Interviewer: A tryptophan on one strand of the target, with binder side chains gathered around it, is the landmark of this site. The target is an MmcQ/YjbR family DNA-binding protein from Alphaproteobacteria, with this sequence: MTPVEIETFAMALPDATKITLWRRQDVYKVRGKVFAICETDSLSFKATGIAYAVLVQDGPGRPAPGFVPGHWVNMPLSEVAPDDAADWIATSYRLAAAGLSKTARAELGIG

The starting design is a 94-residue minibinder: MSENLSPEERVEYLKQIVSELKKILKDFENIERLDEVIELAKKAVPKEKKEEFVENLEKLRIFPKNTDDPDQKALLKMHIKRLIEYAEEEIKKQ

How do the two meet?

Designer: Every structure and binding effect here is computed, not measured. That tryptophan, target W22, lies against binder E52, F53 and N56 from helix 3, and R82, L83 and Y86 from helix 4. The start of helix 4 covers a second patch, including target V27, K29, K46, F67 and W72. Each mutant is compared with the template, the best design so far.

Interviewer: What does H79Q/L83K do in the binder?

Designer: It scores about level with the template, so neither mutation stays. On helix 4, glutamine keeps histidine's contact with target L21 and adds hydrogen bonds to Q25 and the W22 backbone, while lysine still touches W22. Binder R82 loses its contacts with target W22 and Q25, so gains and losses may cancel.

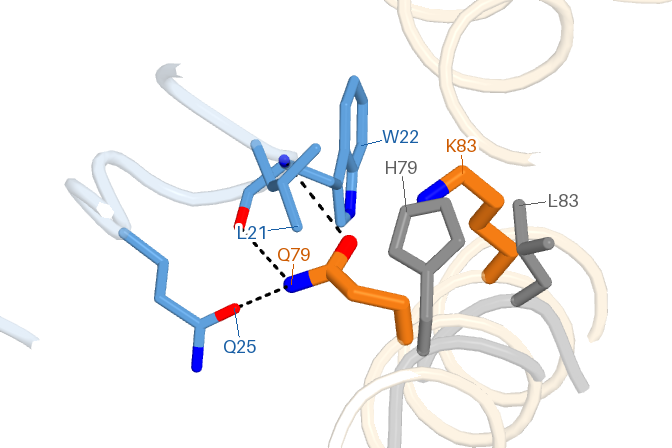
H79Q/L83K is shown beside target L21, W22 and Q25, with old side chains gray, new ones orange and target residues blue. Each close-up shows one of several predicted models, with close polar atoms joined by dashes; only those that persist from model to model count as bonds in the text.

Interviewer: And N56I/D71E?

Designer: It scores far below the template. Binder N56 normally hydrogen-bonds to the target W22 backbone, and D71 forms a salt bridge with target K46 and a hydrogen bond with W72. The longer glutamate may fit poorly, but the mutant has no reliable placement to inspect.

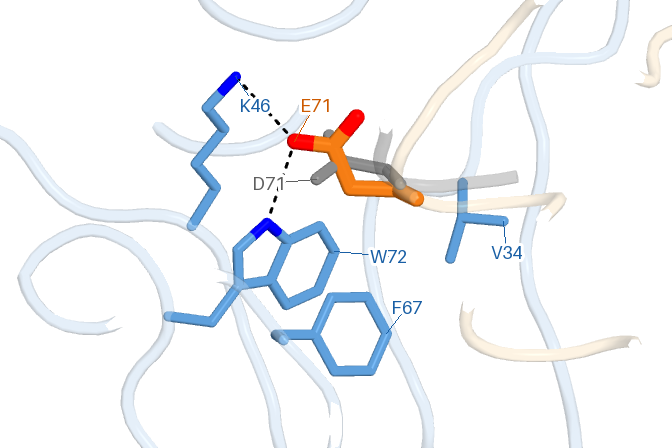
D71E is shown with target V34, K46, F67 and W72.

Interviewer: How does F63L/D71V fare?

Designer: It is predicted to bind more weakly. In the binder's loop, leucine rests on target L21, which phenylalanine only grazed. Valine lies against target V34, F67 and W72 but cannot make aspartate's salt bridge or hydrogen bond. That plausibly costs something, though binder D69 and R82 lose polar contacts too.

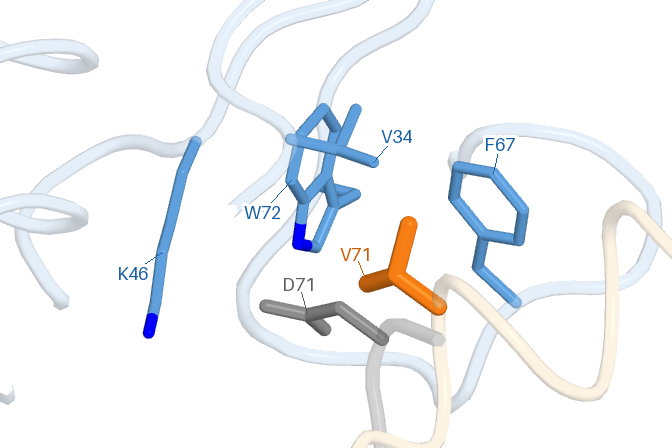
D71V appears among target V34, K46, F67 and W72.

Interviewer: What about M78Y/H79M?

Designer: The predicted effect is strongly negative. In the template's helix 4, M78 covers target G66 and F67, and H79 meets target L21. The mutant cannot be placed with confidence, so its contacts offer no explanation.

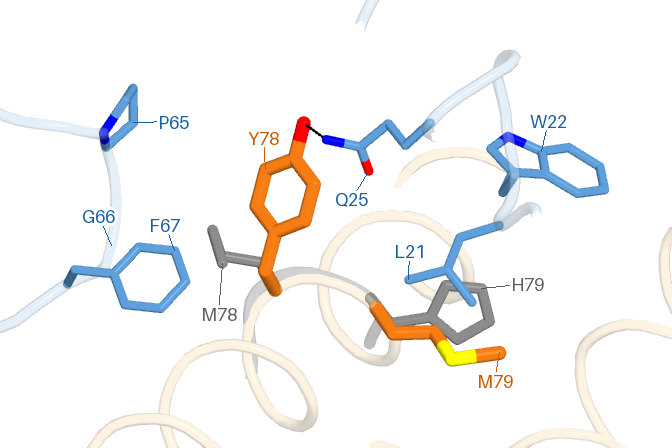
M78Y/H79M is drawn near target L21, Q25, G66 and F67.

Interviewer: What happens with Q72N/L75I?

Designer: It scores above the template and replaces it. Both mutations lie on helix 4. The shorter asparagine keeps the hydrogen bonds to target K29 and the G32 backbone. Where leucine touched only target V27, isoleucine also reaches V34, I37 and F67. Its branched shape probably suits this hydrophobic patch, although neither mutation is tested alone.

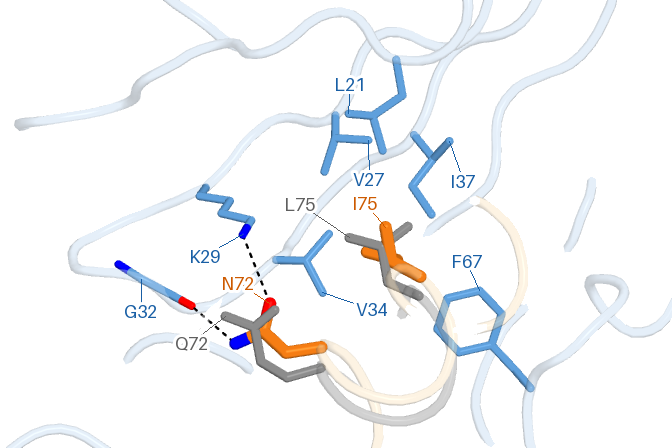
Q72N/L75I is shown with target V27, K29, G32, V34, I37 and F67.

Interviewer: And E52Y/N56F, on helix 3?

Designer: That mutant is inferior by the score. Tyrosine hardly reaches target W22, against which glutamate rested. Phenylalanine contacts target L21 and W22 but gives up asparagine's hydrogen bond. Binder F63 gains contacts while F53, K59 and M78 lose some, suggesting that the rings shift the fit.

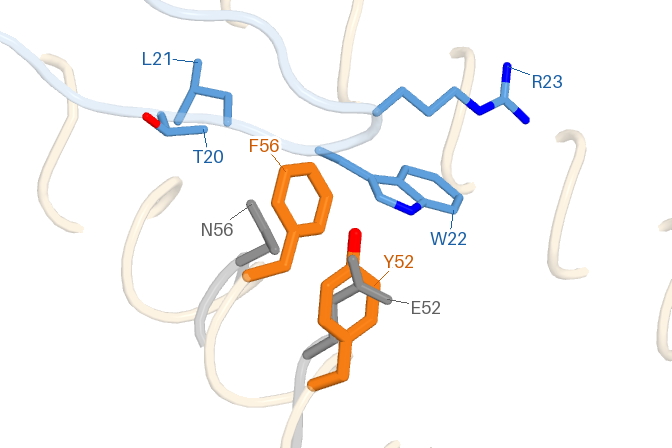
E52Y/N56F appears beside target L21, W22 and R23.

Interviewer: What is predicted for D71V/N72E?

Designer: Much weaker predicted binding, with no dependable bound arrangement. Valine removes the charge that paired with target K46, and glutamate replaces an amide that bonded to target K29 and G32. A carboxylate cannot donate a hydrogen bond to a backbone carbonyl, so both mutations may hurt.

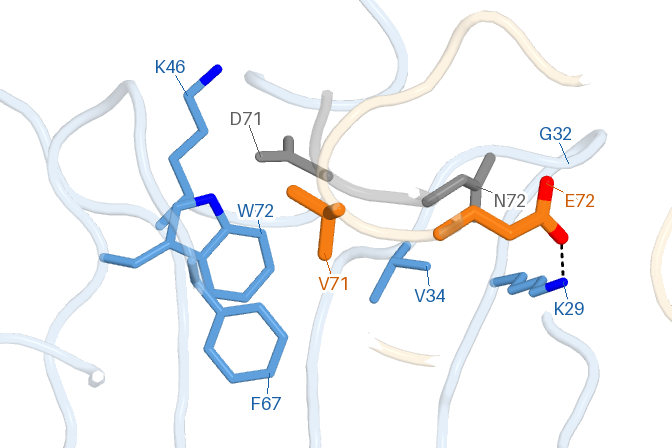
D71V/N72E is drawn with target K29, G32, K46 and W72.

Interviewer: How about E52K/D69L?

Designer: It is predicted to be very harmful. Lysine keeps the contact with target W22, but leucine in the binder's loop loses the salt bridge to target K33, and binder N72 lets go of target K29. Those losses may outweigh gains such as a bridge from binder E89 to target R23.

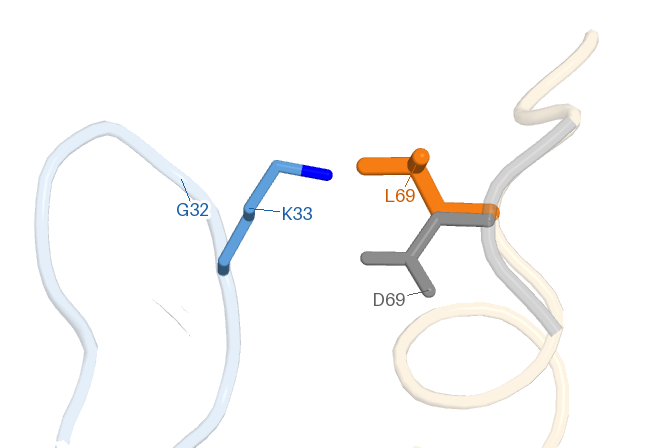
D69L is shown next to target G32 and K33.

Interviewer: And D69N/L83P?

Designer: It falls far below the template, and its position on the target is uncertain. Asparagine removes the charge facing target K33, while proline replaces a leucine that touched target W22. Proline lacks the backbone NH that a helix uses for hydrogen bonding, so distortion of helix 4 is a reasonable suspicion.

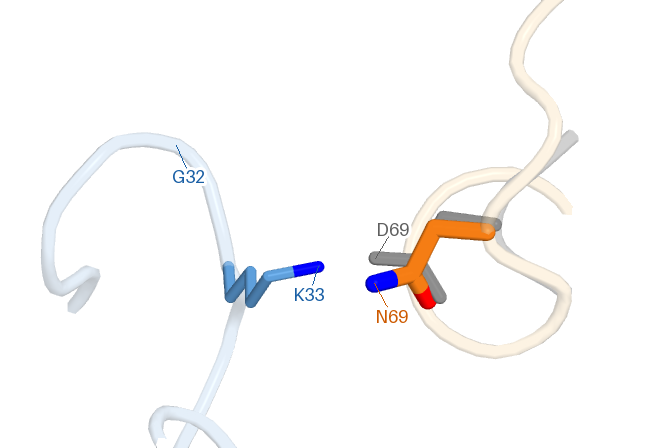
D69N appears with target G32 and K33.

Interviewer: Where does F53M/H79N land?

Designer: About even by the score, and the template stays. Methionine loses phenylalanine's contact with target W22, while asparagine keeps target L21 and adds a hydrogen bond to Q25. Binder F63 gains hydrophobic contacts. The bridge from binder D69 to target K33 disappears too, so it seems dispensable.

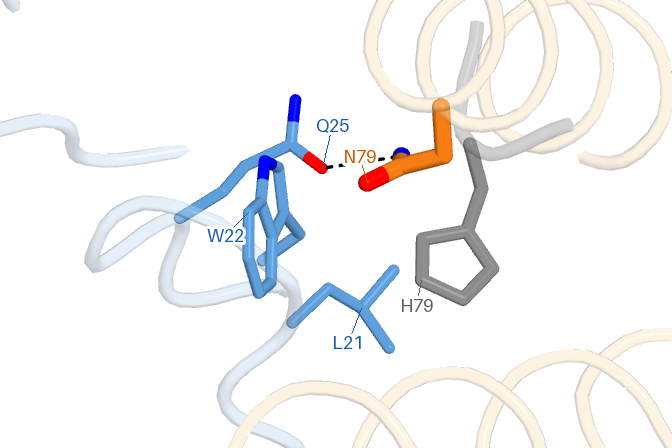
H79N is drawn beside target L21, W22 and Q25.

Interviewer: What does K49G/E52D do?

Designer: It is predicted to be harmless, but is not adopted. Glycine removes a positive charge from a binder loop close to target R23, while aspartate loses glutamate's contact with target W22. Reduced repulsion may offset reduced packing.

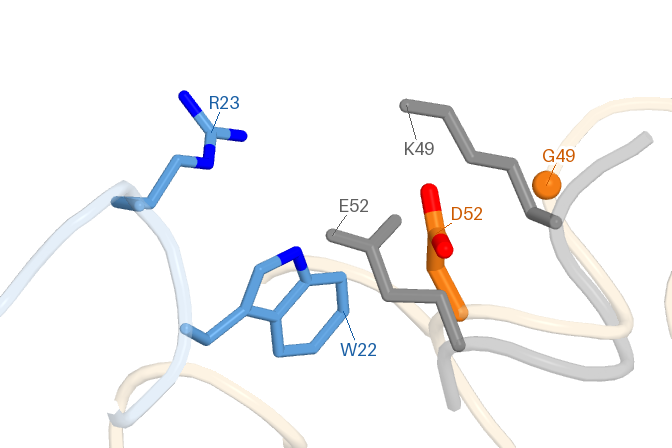
K49G/E52D is shown near target W22 and R23.

Interviewer: And N56W/H79L?

Designer: It is far inferior by the score. Tryptophan contacts target L21 and W22 without asparagine's backbone hydrogen bond, and leucine touches L21 as histidine did. Binder I75, M78 and L83 all lose some packing, perhaps because the bulky ring displaces helix 4 from its seat.

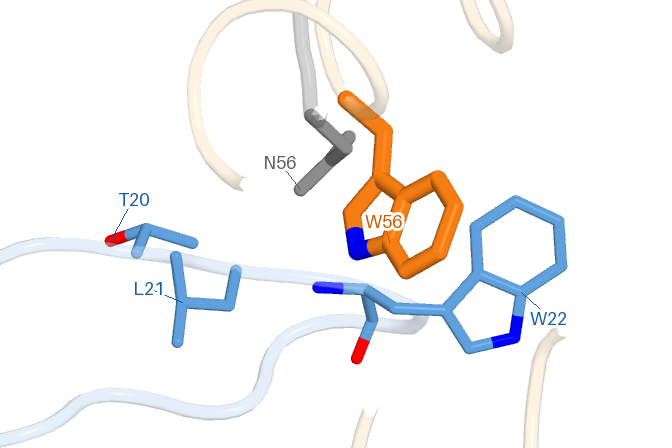
N56W appears alongside target T20, L21 and W22.

Interviewer: How does K49D/H79Q compare?

Designer: It is predicted to bind more tightly and becomes the template. Aspartate turns the like-charge encounter with target R23 into a salt bridge, and glutamine again adds hydrogen bonds to target Q25 and the W22 backbone. Binder E52 gains a bond to the target R23 backbone, though binder D69 and M78 lose contacts. H79Q brought no gain alongside L83K, which hints at the charge reversal without isolating it.

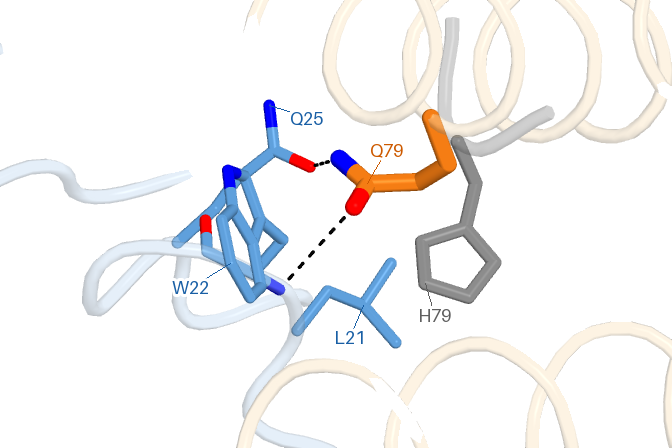
H79Q is shown with target L21, W22 and Q25.

Interviewer: What about N56V/Q79T?

Designer: The predicted effect is positive, and both mutations carry forward. Valine keeps asparagine's contacts with target L21 and W22 but drops its hydrogen bond. Threonine gives up glutamine's hydrogen bonds and only brushes target L21 and Q25. The contacts alone don't explain the gain, though a compact nonpolar group may be cheaper to bury than an amide, which must shed water.

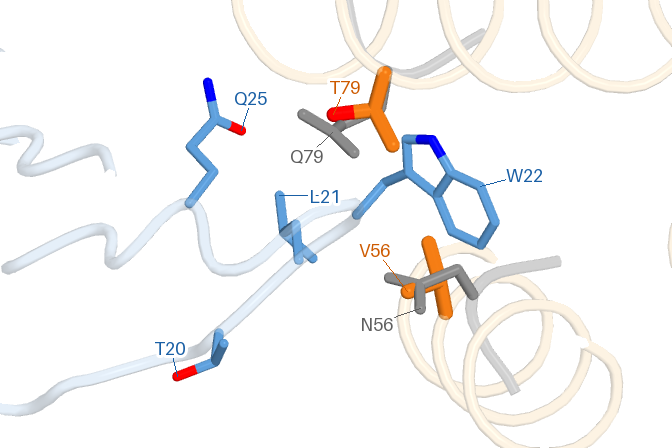
N56V/Q79T is drawn with target T20, L21, W22 and Q25.

Interviewer: And K59T/A74W?

Designer: It scores far below the template. On helix 3, the long lysine spans target I19 and L21 and hydrogen-bonds to the T20 backbone, whereas threonine keeps only L21. On helix 4, tryptophan adds target G66 to alanine's contact with F67. Lost reach, added bulk or both could be responsible.

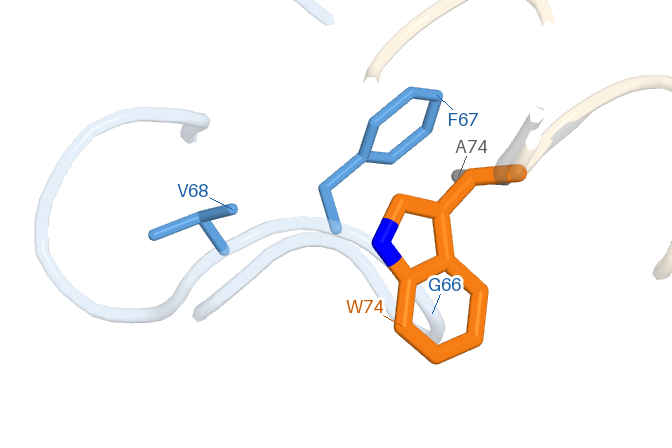
A74W appears beside target G66, F67 and V68.

Interviewer: What comes of T79Q/K92E?

Designer: The predicted effect is neutral, so the template keeps T79 and K92. Glutamine recovers its hydrogen bonds to target Q25 and the W22 backbone, and binder position 92, late in helix 4, makes no lasting contact either way. Those bonds seem to add little, which points to V56 as the likelier source of the earlier gain.

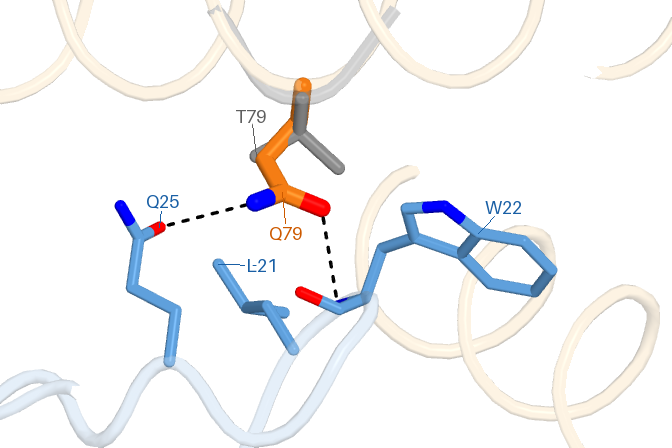
T79Q is shown near target L21, W22 and Q25.

Interviewer: How does D49Y/F53V do?

Designer: It is predicted to bind much more weakly. In this template, binder D49 no longer bridges to target R23 and merely skims W22, and tyrosine finds no stable partner. Valine still touches target W22 but offers less surface than phenylalanine. Binder E52 also loses its bond to the target R23 backbone, so the fit around W22 may loosen.

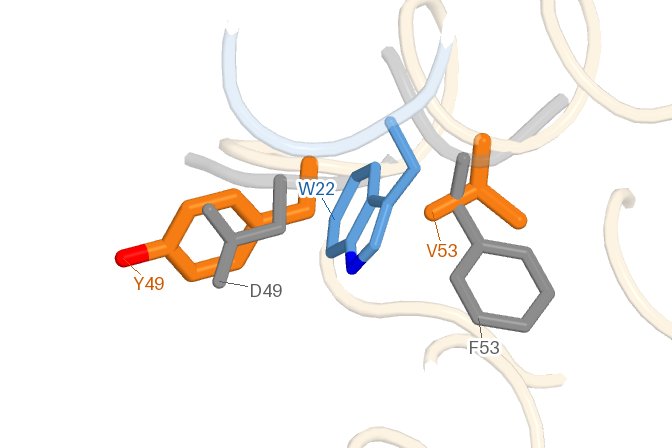
D49Y/F53V is drawn with target W22.

Interviewer: And P64A/Y86M?

Designer: The pair is predicted to be harmful. The loop proline only grazed target K29, and alanine makes no steady contact. Methionine touches target W22 as tyrosine did. Binder F53, V56 and K59 lose packing while E51, I62 and F63 gain contacts, so a looser loop or the missing ring may shift helix 3.

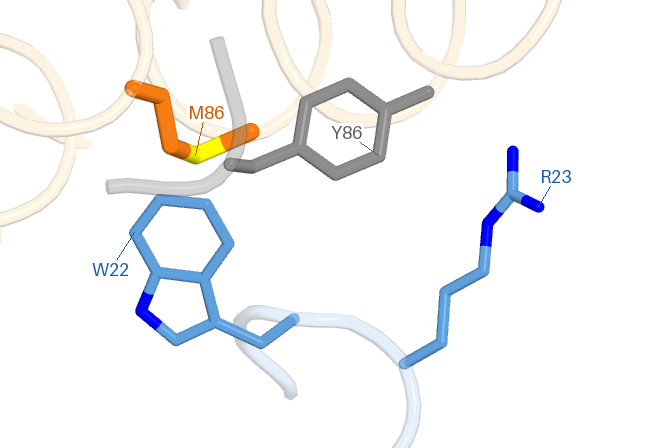
Y86M appears next to target W22 and R23.

Interviewer: Which design comes out best overall?

Designer: The one carrying K49D/N56V/Q72N/L75I/H79T. It scores far above the start, and its interface is predicted with confidence. Its sequence is: MSENLSPEERVEYLKQIVSELKKILKDFENIERLDEVIELAKKAVPKEDKEEFVEVLEKLRIFPKNTDDPDNKAILKMTIKRLIEYAEEEIKKQ

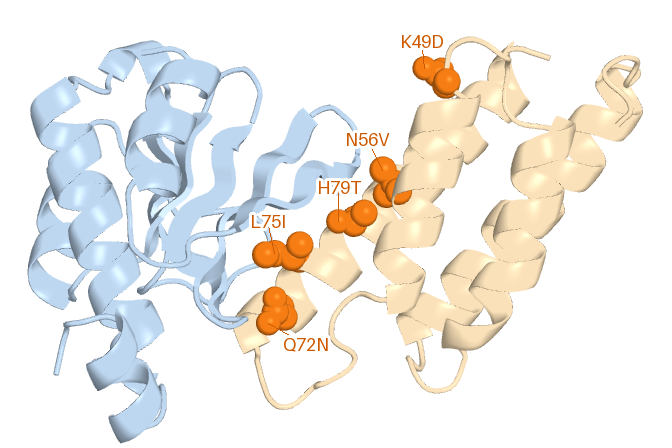
The whole final complex has the target in pale blue, the binder in pale orange and side chains that differ from the start as orange spheres.

Interviewer: So what does this target want from a binder?

Designer: The predictions favor a snug enclosure of target W22 by binder E52, F53, V56, L83 and Y86, with a compact hydrophobic side chain at 56. Nearby, they favor a long lysine at binder 59 reaching the target T20 backbone, and possibly an acid at binder 49 near target R23. Binder 79 accepts several polar side chains, and extra hydrogen bonds there bring no clear reward.

At the second patch, they favor binder I75 against target V27, V34, I37 and F67, bordered by polar partners: an aspartate at binder 71 for target K46 and W72, and an amide at binder 72 for target K29 and G32. Binder A74 stays small against target F67, and binder R82, never mutated, pairs with target E39.

They disfavor large rings at binder 56, 74 and 78, replacing D71, shrinking F53 or K59, and proline within helix 4. All those mutations come in pairs, so each warning about a single position remains an inference.